Mutating a nanobody against a prolyl 4-hydroxylase domain protein

The target was Prolyl 4-hydroxylase alpha subunit Fe(2+) 2OG dioxygenase domain-containing protein.

Target sequence: MPANVKTRVLFHSRRLNIYLVRYPEGHKVGPHVDMVSEGRLYKLNWVLAKPKAGGEFICDKNIFNLFGRLYLFRPDLYQHRVSKIERGNRWLLSFALTSGLHNSSRTVS

Starting nanobody, numbered sequentially along the chain: QLQLVESGGGLVQAGGSMRLSCAASRNVNFPEKGWHRQAPGKQRELVAKIIGGSTYYADSVKGRFTISRDNTKNTVYLQMNSLKVEDTAVYYCAATDADSLQSYWGQGTQVTVSS

The two are predicted to dock like this:
């Protein structure tokens, strides 16, 4: 069986979601832009563990990027991808913030 | 290829009800799922979303619309009651894929509310 991506939602709200993800060897994320409704999408990504080879984040423009370890960008504006993980695992803590949304109510069901 | 497919749109009289469905083309974990809409000449807006067992609604639809899911069928629903002419829009299903954290969007389904 192929190794699976493991994803956990650590926190969620109207504007901020926090994900912990383990990406296995062989995984890649193809080039894309993340369309949003009204507002803006920001992602702050913290690579908690880099694979031994591959798994590099590639984005047309970053707000900042510290050695591919901690980076802030606009996934709604700029194409981005992650190269194939050739060896090891990639652990990612991702903070996804949407700004400019209209007021809405939370309902637990 | 992961695809989201909306169904259930059409013409309905004001005060009526309609249910939209969105099915995923394969069994994929979506930590976030939702419905958005775009009226002519307006920006696309969030209508409702489910994440972490919680639901969120735009103020304009609260009390009238209900988002729900059937995990066994990889399907999310939008039940729309007490429809108004201003609810007329193309409704889009959207979801965040757990594997890539990439957003996916359906093609949209037209909902037209006549007075």
């Amino acid at each position: 069986m192929p190794a699976n991506v493991k994803t956990r939602v650590l926190f969620h709200s109207r504007r901020l979601n926090i994900y912990l993800v383990r990406y296995p060897e062989g995984h890649k994320v193809g080039p894309h832009v993340d369309m949003v409704s009204e507002g803006r999408l920001y992602k702050l990504n913290w690579v908690l563990a880099k694979p031994k080879a591959g798994g590099e984040f590639i984005c047309d423009k970053n707000i900042f990027n510290l050695f591919g370890r901690l980076y802030l960008f606009r996934p709604d504006l700029y194409q981005h991808r992650v190269s194939k993980i050739e060896r090891g695992n990639r652990w990612l803590l991702s903070f996804a913030l949407t700004s400019g949304l209209h007021n809405s109510s939370r309902t637990v069901s | 290829q992961l695809q989201l497919v909306e169904s259930g749109g059409g013409l309905v009289q004001a005060g009526g009800s309609m249910r939209l469905s969105c099915a995923a083309s394969r069994n994929v974990n979506f930590p976030e799922k939702g419905w958005h809409r775009q009226a002519p000449g307006k920006q696309r807006e969030l209508v409702a979303k489910i994440i972490g067992g919680s639901t969120y609604y735009a103020d304009s639809v609260k009390g009238r619309f209900t988002i729900s899911r059937d995990n066994t069928k990889n399907t999310v629903y939008l039940q729309m009651n007490s429809l108004k002419v201003e609810d007329t829009a193309v409704y889009y299903c959207a979801a965040t894929d757990a594997d890539s954290l990439q957003s996916y969007w359906g093609q949209g389904t037209q909902v037209t509310v006549s007075s």

All structures, and all verdicts on whether a mutation helped, hurt or preserved binding, were computed rather than measured.

1. The first variant combined I to H at position 51 and A to T at position 58, both in CDR2, with Q to Y at position 102 in CDR3. The modelled interface deteriorated sharply. Originally, I51 had rested against the target's H12 and N17, and Q102 against its H32, while A58 had no steady partner. The variant could not be placed reliably on the target, so no single mutation could be blamed. The starting design remained the current lead.

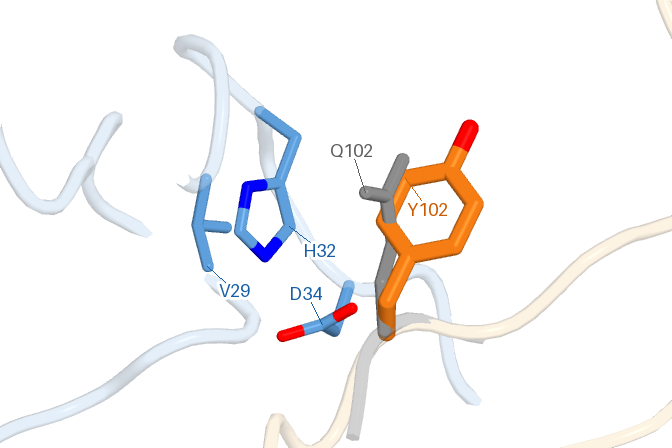
Q to Y at position 102, overlaid on the earlier pose, with the old side chain gray, the new one orange and target V29, H32 and D34 blue. Here and below, any dashes link polar atoms that lie close in one sampled model; the text follows the consensus of the predictions, so the two can differ.

2. Changing Q to R at position 102 improved the modelled interface. Arginine kept glutamine's packing against target H32 and also reached target V29, perhaps because its longer side chain offered more nonpolar surface. This variant became the current lead.

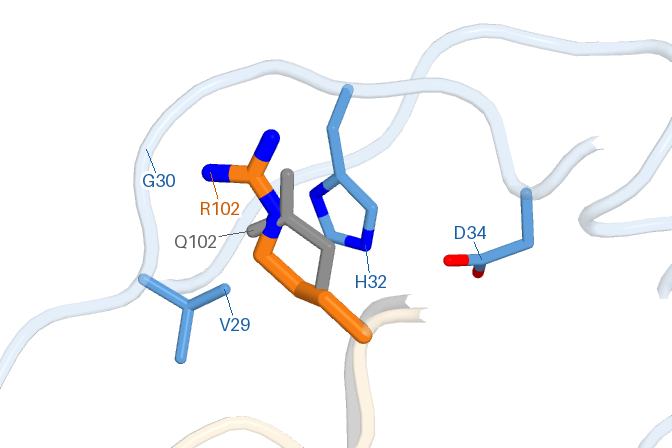
Q to R at position 102, with target V29, G30, H32 and D34.

3. T to I at position 96, in CDR3, left the modelled interface about the same. Threonine had only grazed target Y19, and isoleucine made no lasting contact, so the added hydrophobic surface apparently went unused. The mutation was not kept.

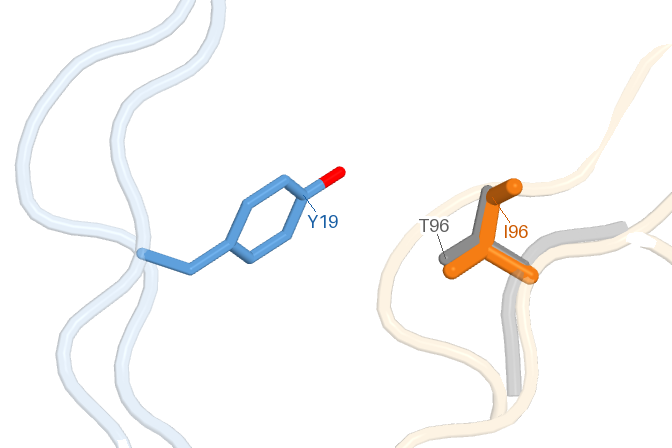
T to I at position 96, with target Y19.

4. With S to G at position 103, also in CDR3, the modelled interface deteriorated greatly. Serine had hydrogen-bonded to target D34 through both backbone and side chain, whereas glycine hardly met it. A hydroxyl is a good donor to a carboxylate, and removing it while making the backbone more flexible probably loosened this end of the loop. Serine stayed.

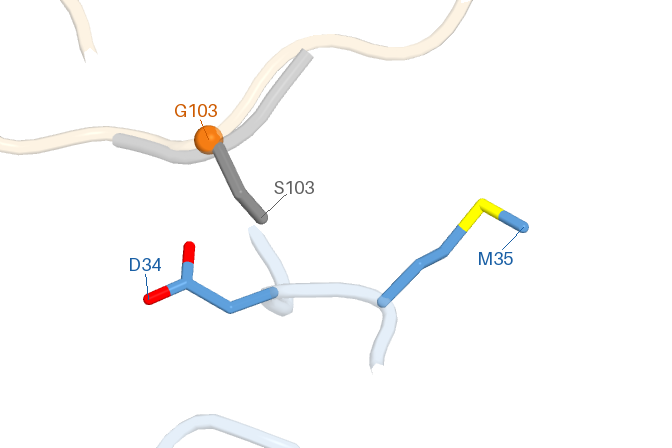
S to G at position 103, with target D34 and M35.

5. The next variant carried E to D at position 32 in CDR1, plus S to T at position 100 and L to N at position 101 in CDR3. A severe deterioration of the modelled interface ruled it out. In the current lead, E32 hydrogen-bonded to target N17 and Y19, S100 lay against target V29, and L101 packed against target Y19 and V21 while its backbone bonded to target K43. No dependable pose emerged for the variant, leaving each mutation's share unknown.

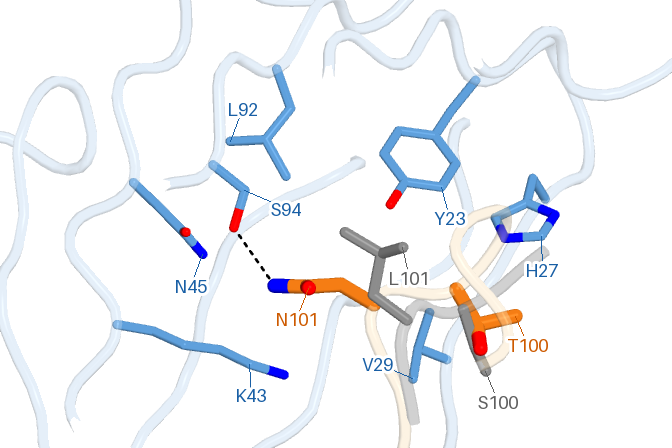
L to N at position 101 and S to T at position 100, with target residues including Y23, H27, V29 and K43.

6. After P to I at position 31, in CDR1, the modelled interface improved. Proline had leaned on target Y19 alone; isoleucine added target T7 and V9, and the binder's I51 now reached that tyrosine too. A larger, branched hydrocarbon plausibly covered these strand residues more fully. The mutation joined R102 in the current lead.

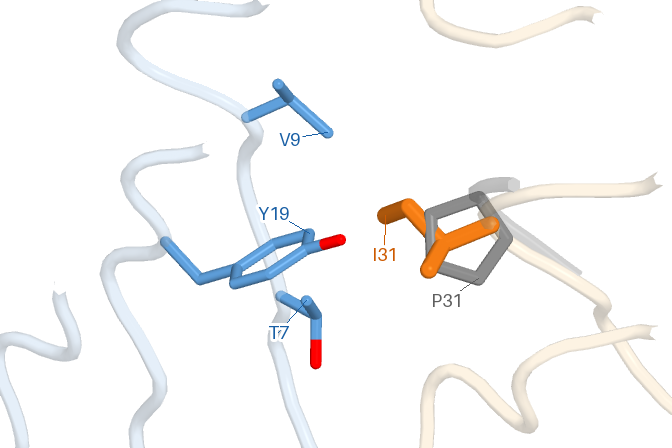
P to I at position 31, with target T7, V9 and Y19.

7. D to S at position 97, in CDR3, made little difference to the modelled interface. Neither residue engaged the target consistently. Elsewhere, the binder's I31 lost target V9, and its E32 and I51 lost target Y19, at no evident cost. The current lead was retained.

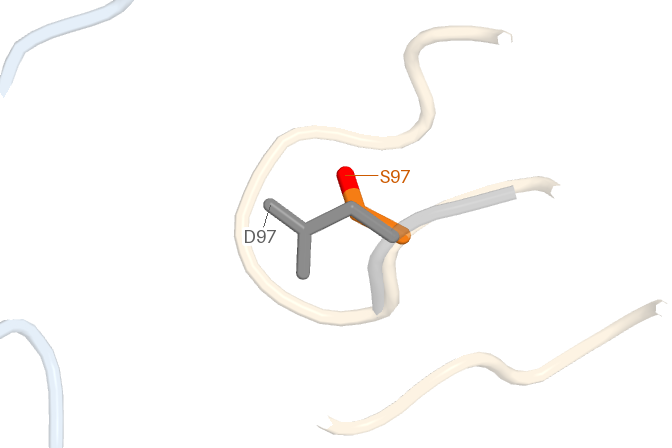
D to S at position 97, with no target residue near enough to draw.

8. D to S at position 97 was then combined with K to R at position 33 in CDR1 and S to G at position 54 in CDR2. The modelled interface improved, and all three entered the current lead. Their own contacts did not explain why: positions 33 and 97 still lacked steady partners, and glycine brushed target H12 as serine had. The backbones of the binder's framework residues R44 and E45 gained hydrogen bonds to target S37, suggesting an indirect effect that could not be assigned to one mutation.

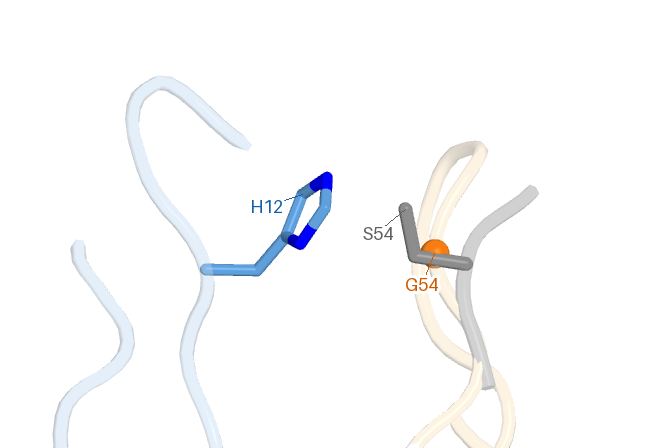
S to G at position 54, with target H12.

9. Three CDR2 mutations came together: I to R at position 51, G to L at position 52 and Y to Q at position 57. The modelled interface deteriorated heavily, and none was kept. I51 had nestled among target V9, H12, N17 and Y19; arginine hydrogen-bonded to H12 and N17 but packed only against H12. Position 52 lost its faint touch on target H12, and position 57 its backbone bond to target R14. The nanobody also shifted, breaking contacts that included the bond from its E32 to target N17. Added bulk may have displaced it.

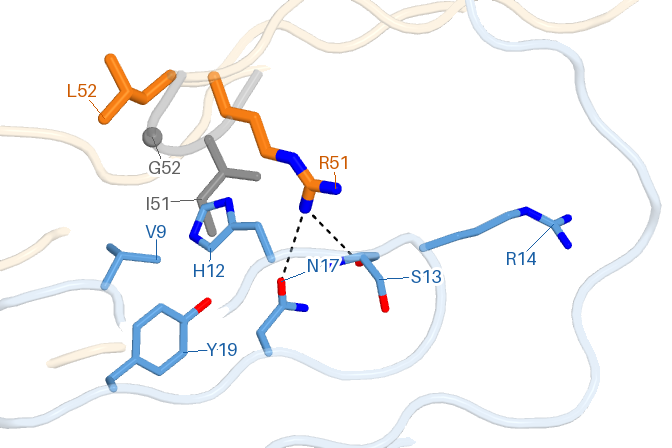
I to R at position 51 and G to L at position 52, with target V9, H12, S13, R14, N17 and Y19.

10. L to R at position 101 caused a large deterioration of the modelled interface. Leucine's packing against target Y19 and V21 and its backbone bond to target K43 disappeared. Arginine hydrogen-bonded to target S94 but brought its positive charge near that lysine, probably a poor exchange. The binder's S103 also lost a bond to target D34, and new contacts between binder D59 and target S105 did not compensate. Leucine stayed.

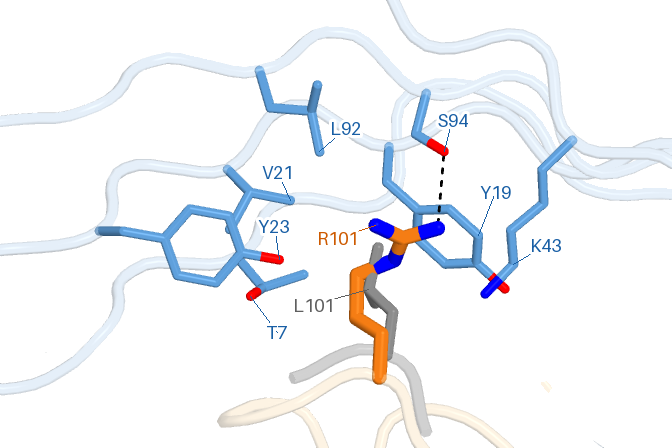
L to R at position 101, with target residues including Y19, V21, K43 and S94.

11. With Y to G at position 57, in CDR2, the modelled interface held roughly steady. The hydrogen bond to target R14 came from the backbone and survived, so the ring seemed dispensable. The binder's R44, E45 and W105 lost contacts with target S37 without a clear penalty. The current lead stood.

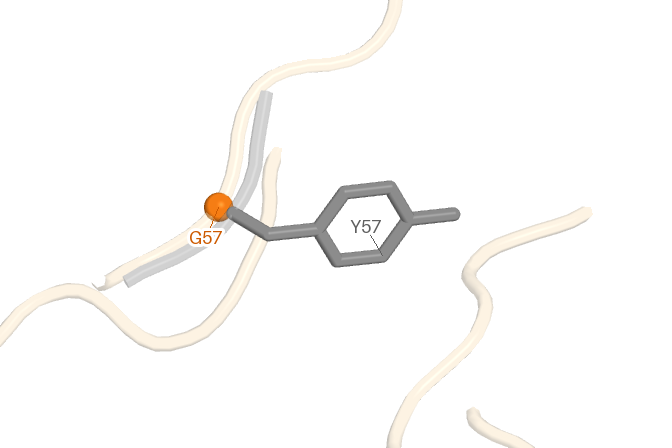
Y to G at position 57, with no target residue near enough to draw.

12. D to Y at position 99, in CDR3, left the modelled interface essentially level. Tyrosine preserved the packing against target V5 and the backbone bond to target H27, and added packing against target P2 and H27. These extra contacts, perhaps too exposed to matter, brought no predicted benefit, and the variant was set aside.

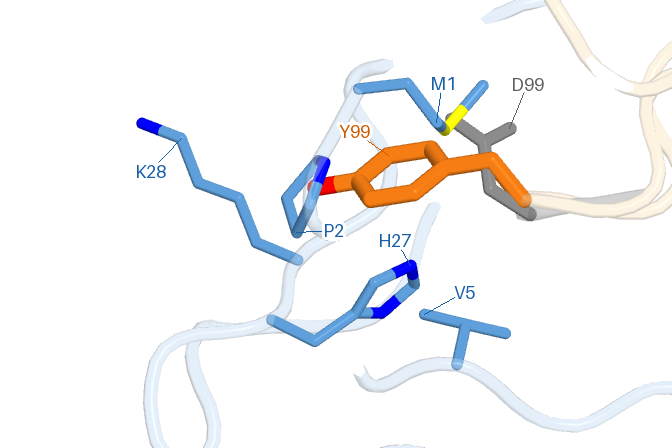
D to Y at position 99, with target M1, P2, V5, H27 and K28.

13. A to T at position 98, in the same loop, had no appreciable effect on the modelled interface. Threonine kept alanine's backbone bond to target T7 and also packed against it, suggesting that the main chain did the useful work here. The current lead kept alanine.

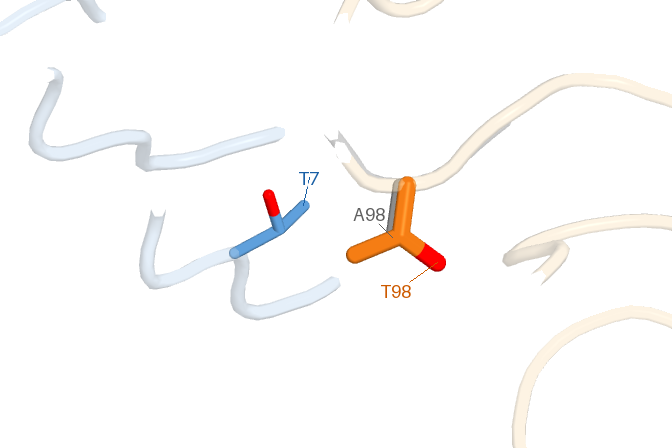
A to T at position 98, with target T7.

14. When L to N at position 101 was tried alone, the modelled interface deteriorated steeply. Asparagine only skimmed target Y19, Y23 and K43, without leucine's packing or backbone bond. Because it is similar in size but polar and uncharged, this result and the arginine one together pointed to a need for hydrophobic packing, beyond merely avoiding charge repulsion. The mutation was discarded.

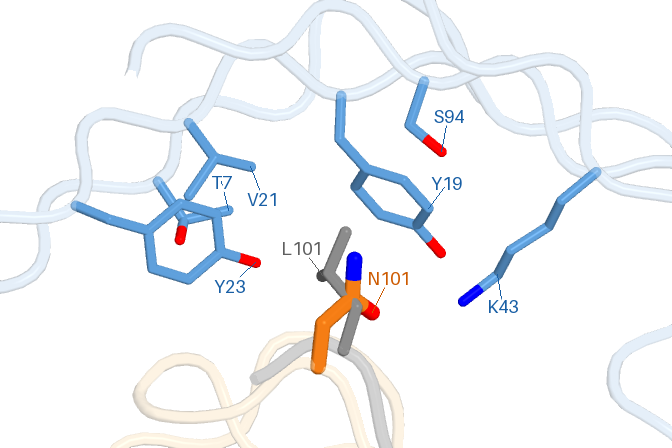
L to N at position 101, with target residues including Y19, V21, Y23 and K43.

15. I to E at position 51, in CDR2, made the modelled interface far worse. Glutamate packed against and hydrogen-bonded to target H12, but gave up target V9, N17 and Y19. The nanobody moved, its I31 leaving target T7 and its E32 leaving target N17. The same losses had accompanied arginine in variant 9, suggesting that isoleucine's nonpolar fit held the pose and neither charge could replace it. Isoleucine was retained.

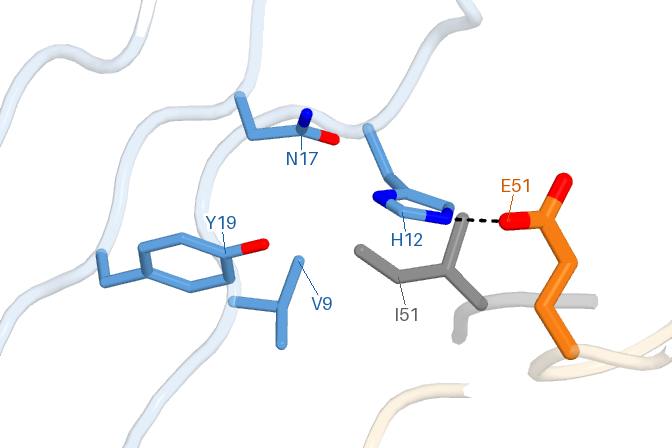
I to E at position 51, with target V9, H12, N17 and Y19.

16. This variant joined I to V at position 31, G to E at position 52 and S to R at position 100, one in each CDR. Overall, the modelled interface neither improved nor deteriorated noticeably. Valine kept target Y19 and traded target T7 for V9. Glutamate packed against target V9 and H12, where glycine had only brushed the histidine. Arginine kept target V29, added target H27 and bonded to the backbone of target K28. Losses elsewhere, including binder I51's contact with target Y19, may have offset these gains. None of the three was adopted.

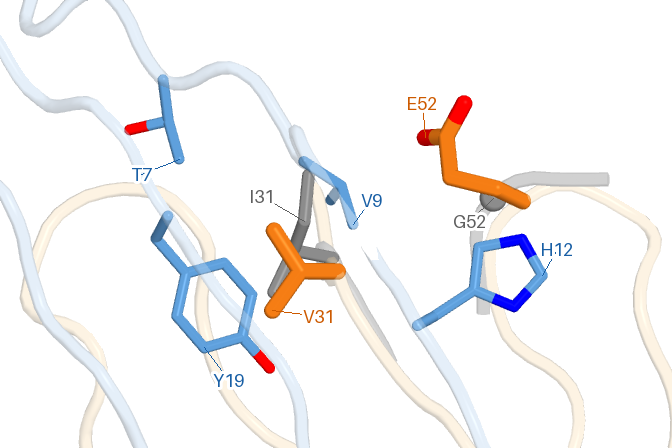
I to V at position 31 and G to E at position 52, with target T7, V9, H12 and Y19.

The best design was variant 8, whose modelled interface was confidently predicted and greatly improved over the start. It carried P to I at position 31, K to R at position 33, S to G at position 54, D to S at position 97 and Q to R at position 102.

Final sequence: QLQLVESGGGLVQAGGSMRLSCAASRNVNFIERGWHRQAPGKQRELVAKIIGGGTYYADSVKGRFTISRDNTKNTVYLQMNSLKVEDTAVYYCAATSADSLRSYWGQGTQVTVSS

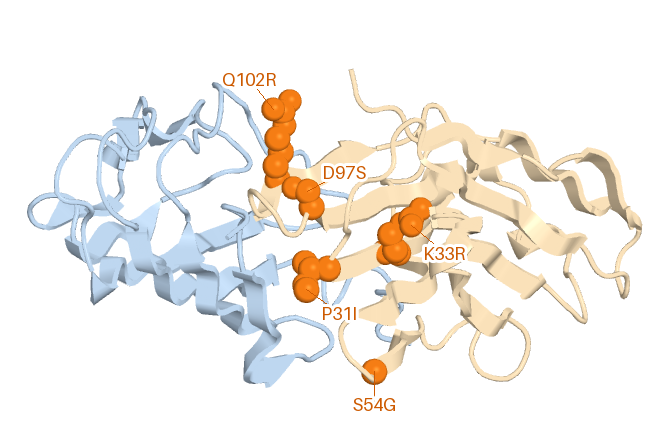
The final complex, with the target pale blue, the binder pale orange and side chains that differ from the start as orange spheres.

Against this target, the predictions favored branched hydrophobic side chains at binder positions 31, 51 and 101, covering the target's strand surface around Y19. They also favored serine at 103, hydrogen-bonded to target D34, and arginine over glutamine at 102, beside target H32, although its contact with target V29 did not persist in the final model. The binder's K49, Y56 and D59 engaged the target's H12 to R14 stretch, and its framework H36, R44, E45 and W105 met the target's M35 to S37 loop, but these positions were never varied.

The predictions disfavored charged or polar replacements at binder positions 51 and 101, and glycine at 103. Extra contacts at 98 and 99 earned no clear gain, and new hydrogen bonds did not make up for lost hydrophobic packing.